The binder covered a stretch of β-strands and adjoining loops on the IrrE N-terminal-like domain-containing protein from Monoglobus pectinilyticus, a surface that mixed hydrophobic side chains with charged ones. All structures and outcomes here were computed, with each substitution's effect inferred from a modelled interface rather than measured.

Target sequence: MTAEDIYLKTKKLIRSSGSSDPFEIAKYLGIMVRTSSDFSKLCGIYTIILRKRVIILNNNLSREKKRIVLAHELGHDMLHRDLAENRTLQEFMLYDMTARPEYEANMFAADLLISDDEILELVNIYNYDVNQTANALDTDSNLVGIKIESMNHRGYKFKSDIQFKNNFL

Starting design, an 87-residue minibinder: MTEKWRLLFRRLYRIRARIDRSDDEEERRRLIRELRRVLEELSEENPDDPDMKKLLELAEVDDDEDFVEVVDVIIEVIEEYLEEEEQ

Computed backbone of the complex, before any changes:
């Protein structure tokens, strides 16, 4: 799947659901979202069982990290439903970039949660770096770095400090 | 669902409730082991069924507290599934 394909799927989902809030999108899609207070190692789980799509989030994560994990799991719902039909997808860390499905779901999350226009304004007009951009958006700098890489794969020419172990796009 | 499967689910539900009532760490650990066992037995009723394979995968969650919380969600999913079958 190309970076453009992932981007277009996020825009279509925002348009059809009427929201860029991943909790509202999950409700729109009919996905069961639950939290667990006892997750010590997992960030989240995505599974399809008895025809129900289920996401379980680690409640100990900050609100913004929960939003990021949920957006990542929505990426699995939109991009990797065939994988989830055969196995549960468990997330032990944020921003795993070592396998194609995780890489794609992280790109989906970045495109869902951060608009191209927000990056264009902060980086091109205000000349912010990744950390300054993340502070301005009240989000994680790793997510901003992934968003910039998504935009660069779609023809933009931003400088990026983040190196990914694999480039699947 | 078979009658045996429904009996195993009721047993799963009862063990989960007993864990909430347990103040003894050793009893809690024993109950969690039994909970894992019952979930495995549920998966064995139709081992080639993708849903049963996922139950087995979920039973293999290493951390006991993570596992107990996953079981709560599994119970909710099964209850919703059974309610839909009645409608």
């Amino acid at each position: 799947m190309t970076a453009e394909d992932i981007y277009l799927k996020t825009k279509k989902l925002i348009r059809s659901s009427g929201s860029s809030d991943p909790f509202e999108i999950a409700k729109y899609l009919g996905i069961m979202v639950r939290t667990s207070s006892d997750f010590s190692k997992l960030c989240g789980i995505y599974t399809i069982i008895l025809r129900k799509r289920v996401i379980i989030l680690n409640n100990n994560l900050s609100r913004e990290k929960k939003r990021i994990v949920l957006a990542h799991e929505l990426g699995h719902d939109m991009l990797h439903r065939d994988l989830a039909e055969n196995r549960t997808l468990q997330e032990f860390m944020l921003y795993d970039m070592t396998a194609r499905p995780e890489y794609e779901a992280n790109m989906f999350a970045a495109d869902l949660l951060i608009s191209d226009d927000e990056i264009l304004e902060l980086v091109n007009i205000y000349n912010y770096d990744v950390n300054q951009t993340a502070n301005a958006l009240d989000t994680d700098s790793n997510l901003v770095g992934i968003k910039i890489e998504s935009m660069n794969h779609r023809g933009y020419k931003f400088k990026s400090d983040i190196q990914f172990k694999n480039n699947f796009l | 669902m078979t009658e045996k499967w429904r009996l195993l689910f009721r047993r799963l539900y009862r063990i989960r409730a007993r864990i909430d009532r347990s103040d003894d760490e050793e009893e809690r650990r024993r109950l969690i082991r039994e909970l894992r066992r019952v979930l495995e037995e549920l998966s064995e009723e139709n081992p080639d069924d993708p849903d049963m394979k996922k139950l087995l995968e979920l039973a293999e969650v290493d951390d006991d507290e993570d596992f107990v919380e996953v079981v709560d969600v599994i119970i909710e999913v099964i209850e919703e599934y059974l309610e839909e079958e009645e409608q």

The binder's third helix lay against the target's Ile48 to Leu50 and Ala84 to Thr88, while its fourth ran across target residues Met32 to Ser40 and reached Lys52. Each candidate was built on and compared with the template, the best design up to that point.

The first candidate carried V77I in helix 4, where the valine had rested on the target's Met32 and Leu50. Where this substitution was made, predicted affinity climbed. The isoleucine kept those contacts and also reached target Ile49 and Val54, so its extra carbon probably filled spare room in a hydrophobic patch. This candidate became the template.

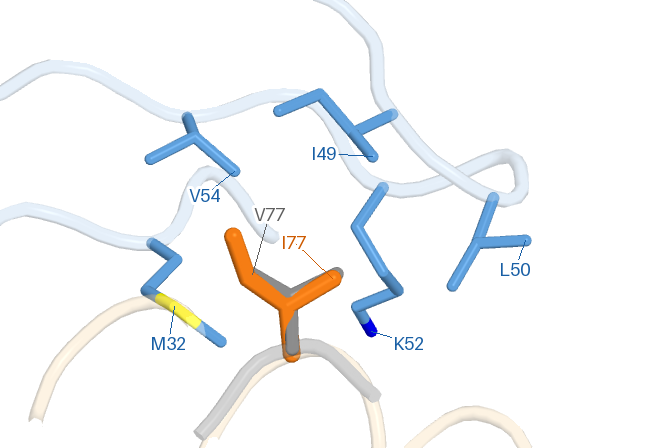
V77I with target Met32, Ile49, Leu50 and Val54, showing the old side chain in gray, the new one in orange and target residues in blue. These views use one predicted model apiece and draw its polar contacts as dashes; the description keeps to bonds found in a majority of the models.

E76A shortened the neighbouring glutamate, which had lain against target Met32 and formed a salt bridge with Arg34. Predicted binding suffered badly, and the complex could not be modelled with confidence. Alanine has neither the charge nor the reach for that bridge, which probably explained the loss.

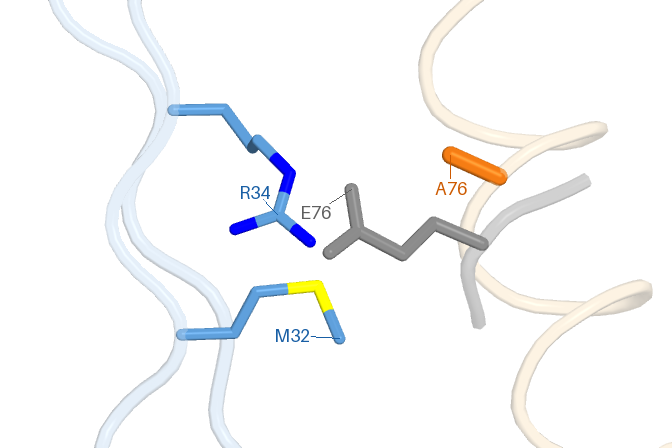
E76A with target Met32 and Arg34.

E76W replaced the same glutamate and came with Y81T, at a helix 4 tyrosine that had touched target Leu50 and Arg51. The pair was predicted to make the design bind worse. Trp76 lay on the target's Met32 and Arg34 without a salt bridge, and Thr81 kept Leu50 but lost Arg51. Either substitution could have been responsible.

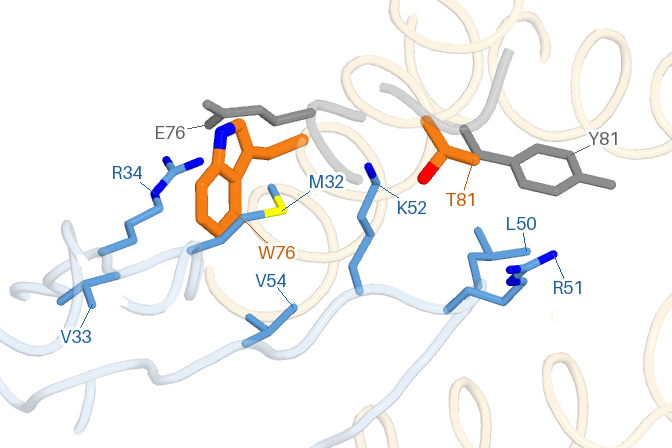
E76W and Y81T with target Met32, Arg34, Leu50 and Arg51.

D51R reversed a charge in helix 3, where the aspartate had sat against target Ile49 and Leu50 and hydrogen-bonded to the Leu50 backbone. With this substitution, modelled affinity fell steeply, and no reliable pose emerged. A long, positive side chain was probably ill suited to a close approach to the backbone, especially beside the target's own Arg51.

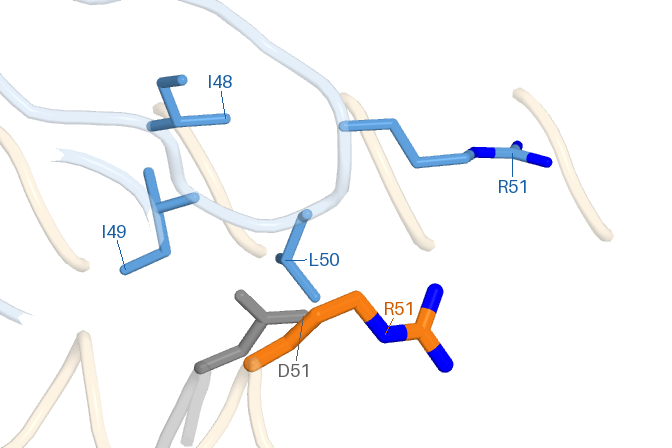
D51R with target Ile48, Ile49, Leu50 and Arg51.

E76L put a hydrophobic side chain in place of the glutamate that met target Met32 and Arg34. For this candidate, predicted binding was far lower, and the binder's placement was uncertain. Leucine restored much of the bulk that alanine lacked, which suggested that the missing charge mattered more than size.

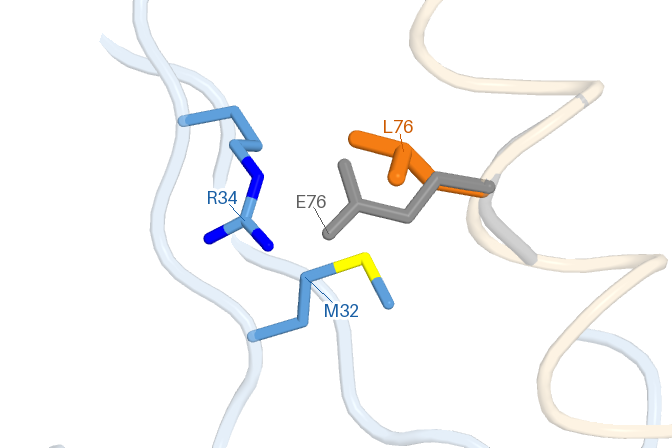
E76L, laid onto the earlier design's pose, with target Met32 and Arg34.

D51N swapped the aspartate beside target Ile49 and Leu50 for its neutral amide. Predicted affinity was essentially preserved. Asparagine lost the Ile49 contact but still touched Leu50 and hydrogen-bonded to its backbone. The position therefore seemed to need a short hydrogen-bonding group more than a negative charge. The template kept Asp51.

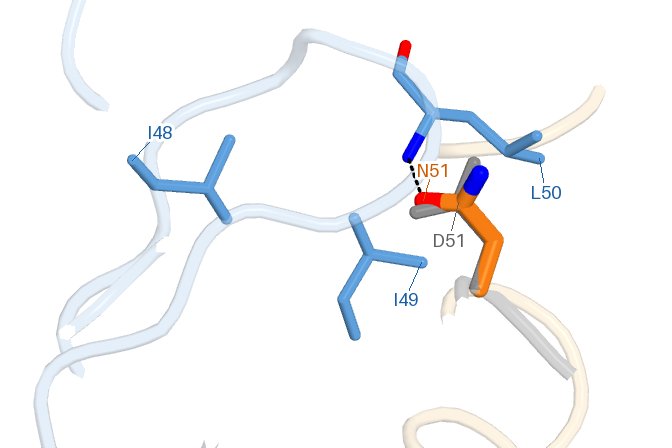
D51N with target Ile48, Ile49 and Leu50.

The next candidate combined L55M in helix 3 with E69F in helix 4. The leucine had leaned on target Ile49, while the glutamate had only grazed Ser37 in the template. Modelled binding improved greatly. Met55 made little contact with Ile49, but Phe69 spread over the target's Arg34, Thr35, Ser36 and Ile56, and binder Glu57 regained a hydrogen bond to the backbone of target Thr88. An aromatic ring covering the strands was the likelier source of the gain, although neither substitution was tested alone. Both entered the template.

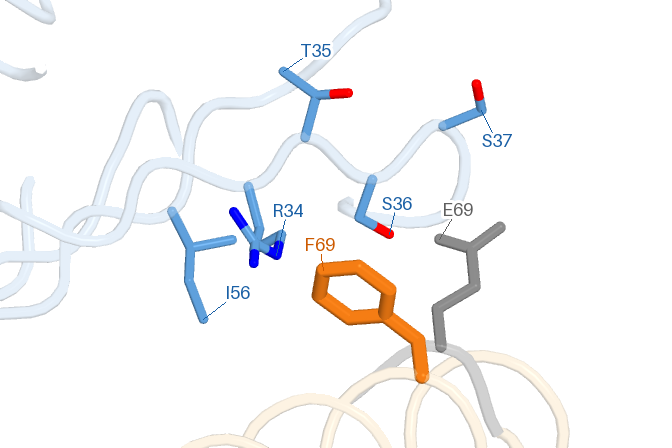
E69F with target Arg34, Thr35, Ser36, Ser37 and Ile56.

W5F in helix 1 was paired with I78L in helix 4. The tryptophan had made no lasting contact with the target, and the isoleucine had only brushed its Leu50. Together they were predicted to weaken binding. The new residues were just as peripheral, and although binder Met1 now touched target Leu50, the contacts did not explain the decline.

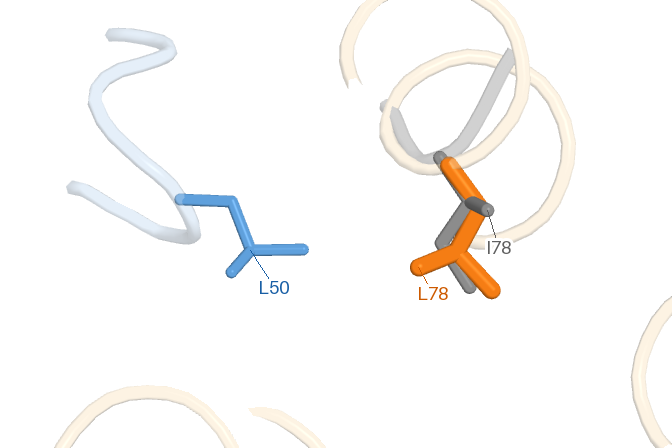
I78L with target Leu50.

V70L enlarged a helix 4 valine that had no consistent target contact in the template. With it, predicted affinity stayed about where it was. The leucine reached target Phe39, and binder Asp66 hydrogen-bonded to that residue's backbone. However, binder Phe69 lost its contact with target Arg34, and Ile77 and Glu80 lost their packing against target Lys52. The gains and losses may have cancelled, and Val70 was retained.

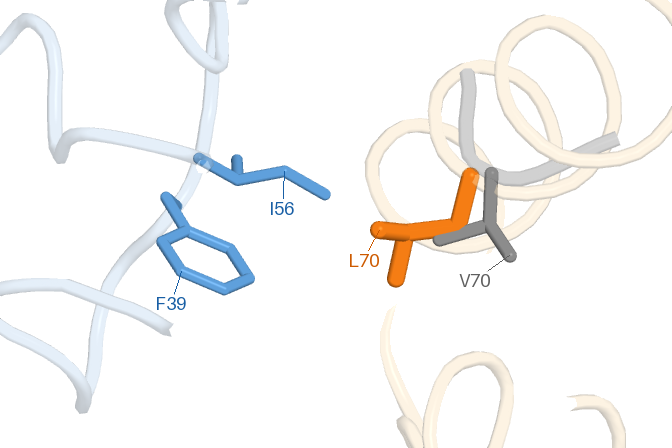
V70L with target Phe39 and Ile56.

D51M and E76Y together replaced the aspartate on the target's Leu50 backbone and the glutamate paired with its Arg34. For this combination, computed binding was much lower, with no dependable model of the complex. Methionine could not supply the same hydrogen bond, nor tyrosine the salt bridge, but their effects could not be separated.

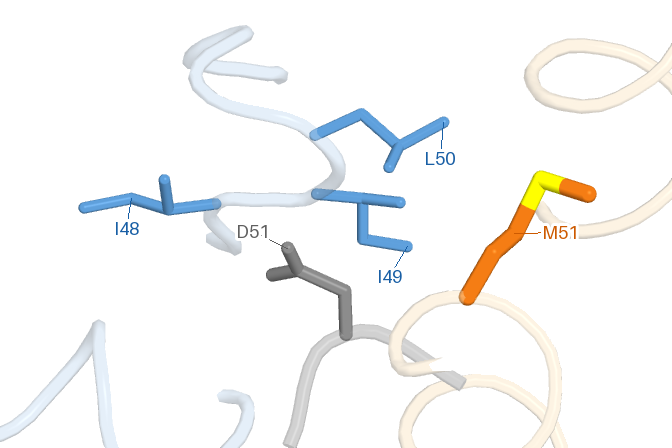
D51M with target Ile48, Ile49 and Leu50.

E57Y altered the helix 3 glutamate that hydrogen-bonded to the backbone of target Thr88. Where tyrosine stood in its place, predicted affinity dropped sharply. The new side chain lay against target Thr88 and Gln90 and hydrogen-bonded to Gln90, but the backbone bond was gone. Binder Leu58 also lost target Ile45, and Phe69 lost target Arg34. The bulky ring may have unsettled the wider fit at a cost its own contacts could not repay.

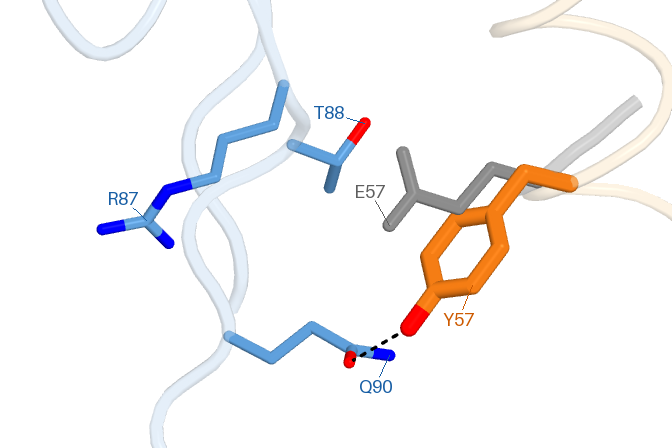
E57Y with target Arg87, Thr88 and Gln90.

E76F offered an aromatic ring in place of the glutamate against target Met32 and Arg34. Predicted binding suffered heavily. Phenylalanine touched only Met32, while binder Phe69 came away from target Arg34 and Glu80 lost its packing on target Lys52. Helix 3 picked up contacts, but these apparently could not make up for the missing salt bridge and a looser helix 4.

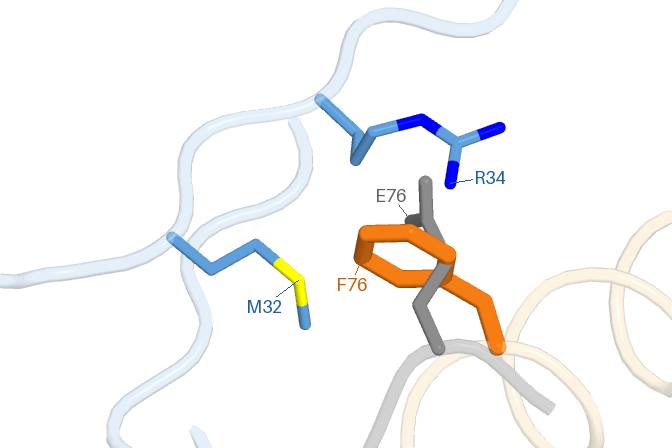
E76F with target Met32 and Arg34.

D66E lengthened a helix 4 aspartate that had pressed against target Asp38, placing like charges close together. The substitution was predicted to make the design bind better. Glutamate still touched Asp38, but it also lay on target Phe39 and hydrogen-bonded to the Ser40 backbone, and binder Glu65 gained contact with Asp38. The extra methylene probably carried the carboxylate away from the repulsion and toward a backbone partner. Glu66 joined the template.

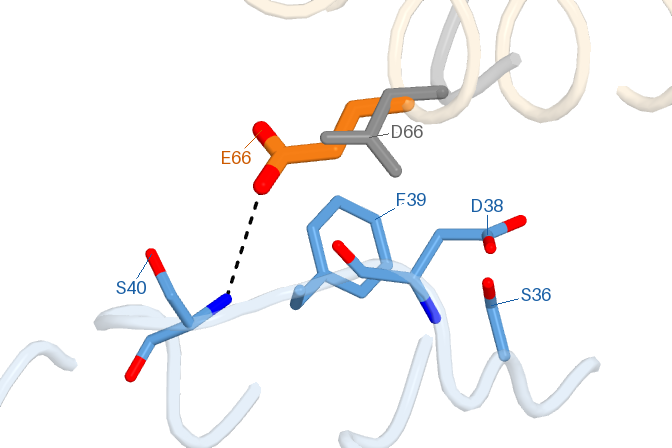
D66E with target Ser36, Asp38, Phe39 and Ser40.

R33Q in helix 2 and E60D in a loop changed binder residues that had no persistent contact with the target. With both, modelled affinity remained much as it was. The replacements also stayed clear of the interface, consistent with the neutral result, and neither was carried forward.

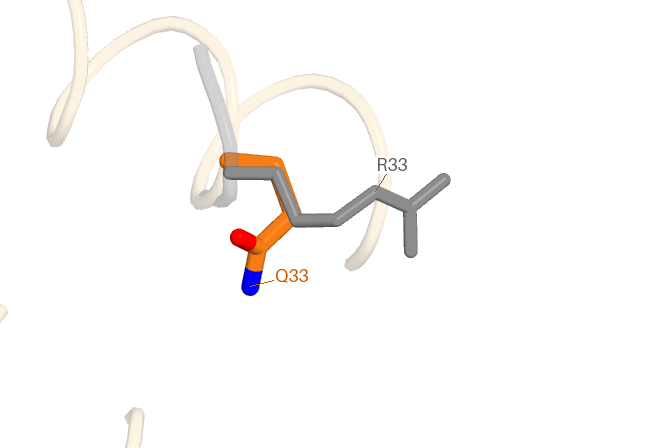
R33Q, with no target residue near enough to be drawn.

E76L was tried again, now in a template containing Met55, Glu66 and Phe69, where the glutamate still touched target Met32 and bridged to Arg34. Predicted binding was far lower. This time a pose was obtained, but the leucine only skimmed those residues. The improvements elsewhere had apparently not made the salt bridge dispensable.

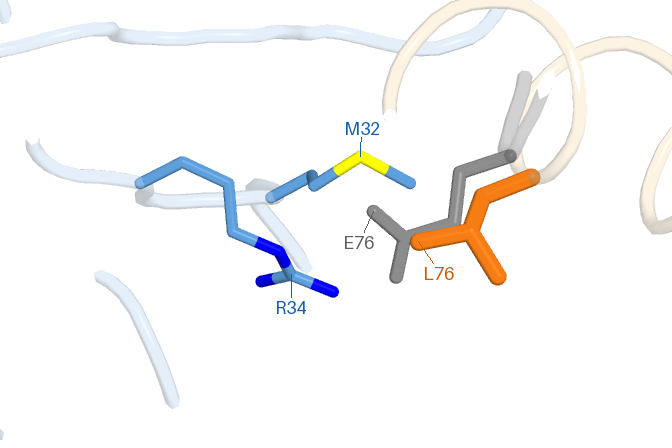
E76L with target Met32 and Arg34.

E41R changed a helix 2 glutamate with no regular target contact, and P50L changed a helix 3 proline that had lightly touched target Glu85. Where both were made, predicted affinity slipped. Binder Arg41 stayed off the interface, while the new leucine met target Asn86. The contacts offered no clear explanation, though losing the rigid proline could have affected the start of the helix.

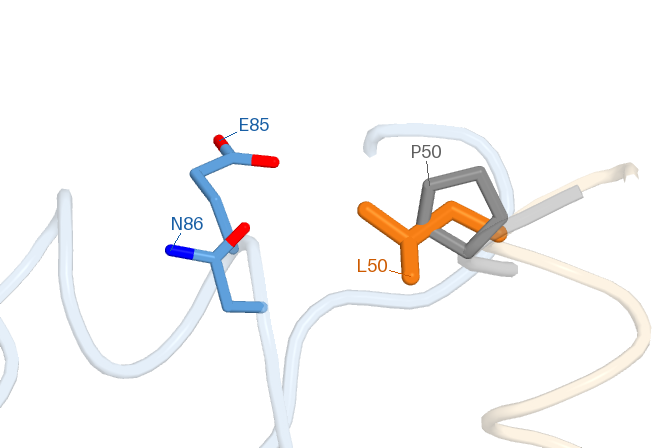
P50L with target Glu85 and Asn86.

L58Q replaced a helix 3 leucine resting on target Ile45, and E65R replaced a helix 4 glutamate touching target Asp38. Computed binding suffered severely, and the binder could not be placed reliably. A polar glutamine in a hydrophobic contact was a plausible cause, since arginine might have been expected to suit Asp38, but the pairing left this unresolved.

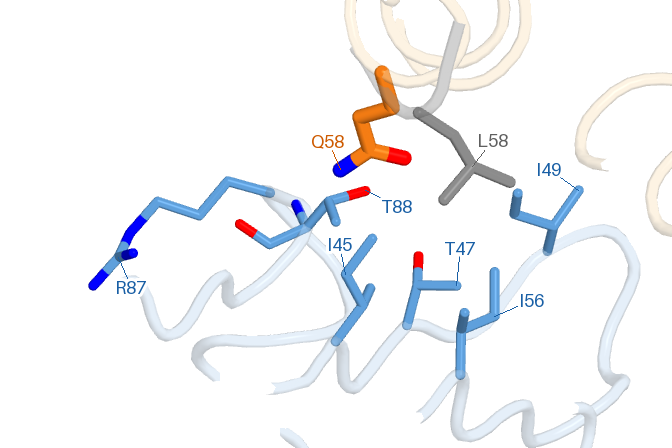
L58Q, laid onto the earlier design's pose, with target Ile45, Thr47, Ile49 and Ile56.

The best design overall carried L55M, D66E, E69F and V77I. It had a confidently modelled interface and was predicted to bind far better than the starting design.

Final sequence: MTEKWRLLFRRLYRIRARIDRSDDEEERRRLIRELRRVLEELSEENPDDPDMKKMLELAEVDDDEEFVFVVDVIIEIIEEYLEEEEQ

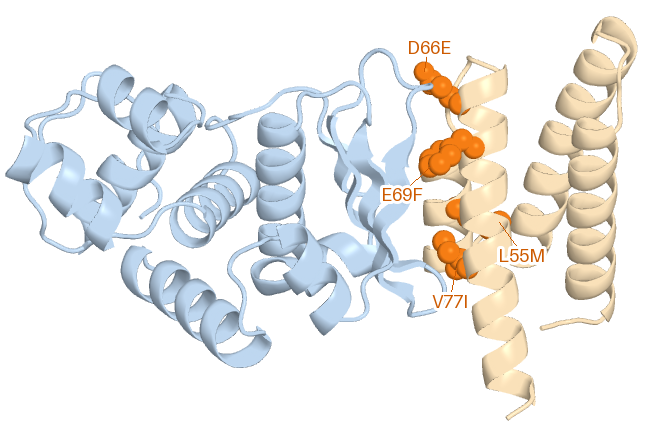
The whole final complex, with the target in pale blue, the binder in pale orange and side chains that differ from the start as orange spheres.

Overall, the predictions favored hydrophobic coverage of the target's strands, held in place by specific polar contacts. On helix 4, that meant isoleucine at binder position 77 against target Met32, Ile49, Leu50 and Val54, and probably phenylalanine at 69 over target Arg34 to Ser36 and Ile56. Position 76 called for a glutamate paired with target Arg34, as every candidate that replaced it fared worse. At position 66, glutamate reached the target's Ser40 backbone and was preferred to aspartate.

On helix 3, the predictions favored aspartate or asparagine at 51 for the target's Leu50 backbone, glutamate at 57 for its Thr88 backbone and, less certainly, leucine at 58 against its Ile45. Binder Lys54, hydrogen-bonded to the backbone of target Ile48, Ala84 and Glu85, and binder Glu80, bridged to target Lys52, also contributed contacts but were never varied. The changes to avoid, by these predictions, were arginine at 51, tyrosine at 57 and any trade of the salt bridge at 76 for hydrophobic contact.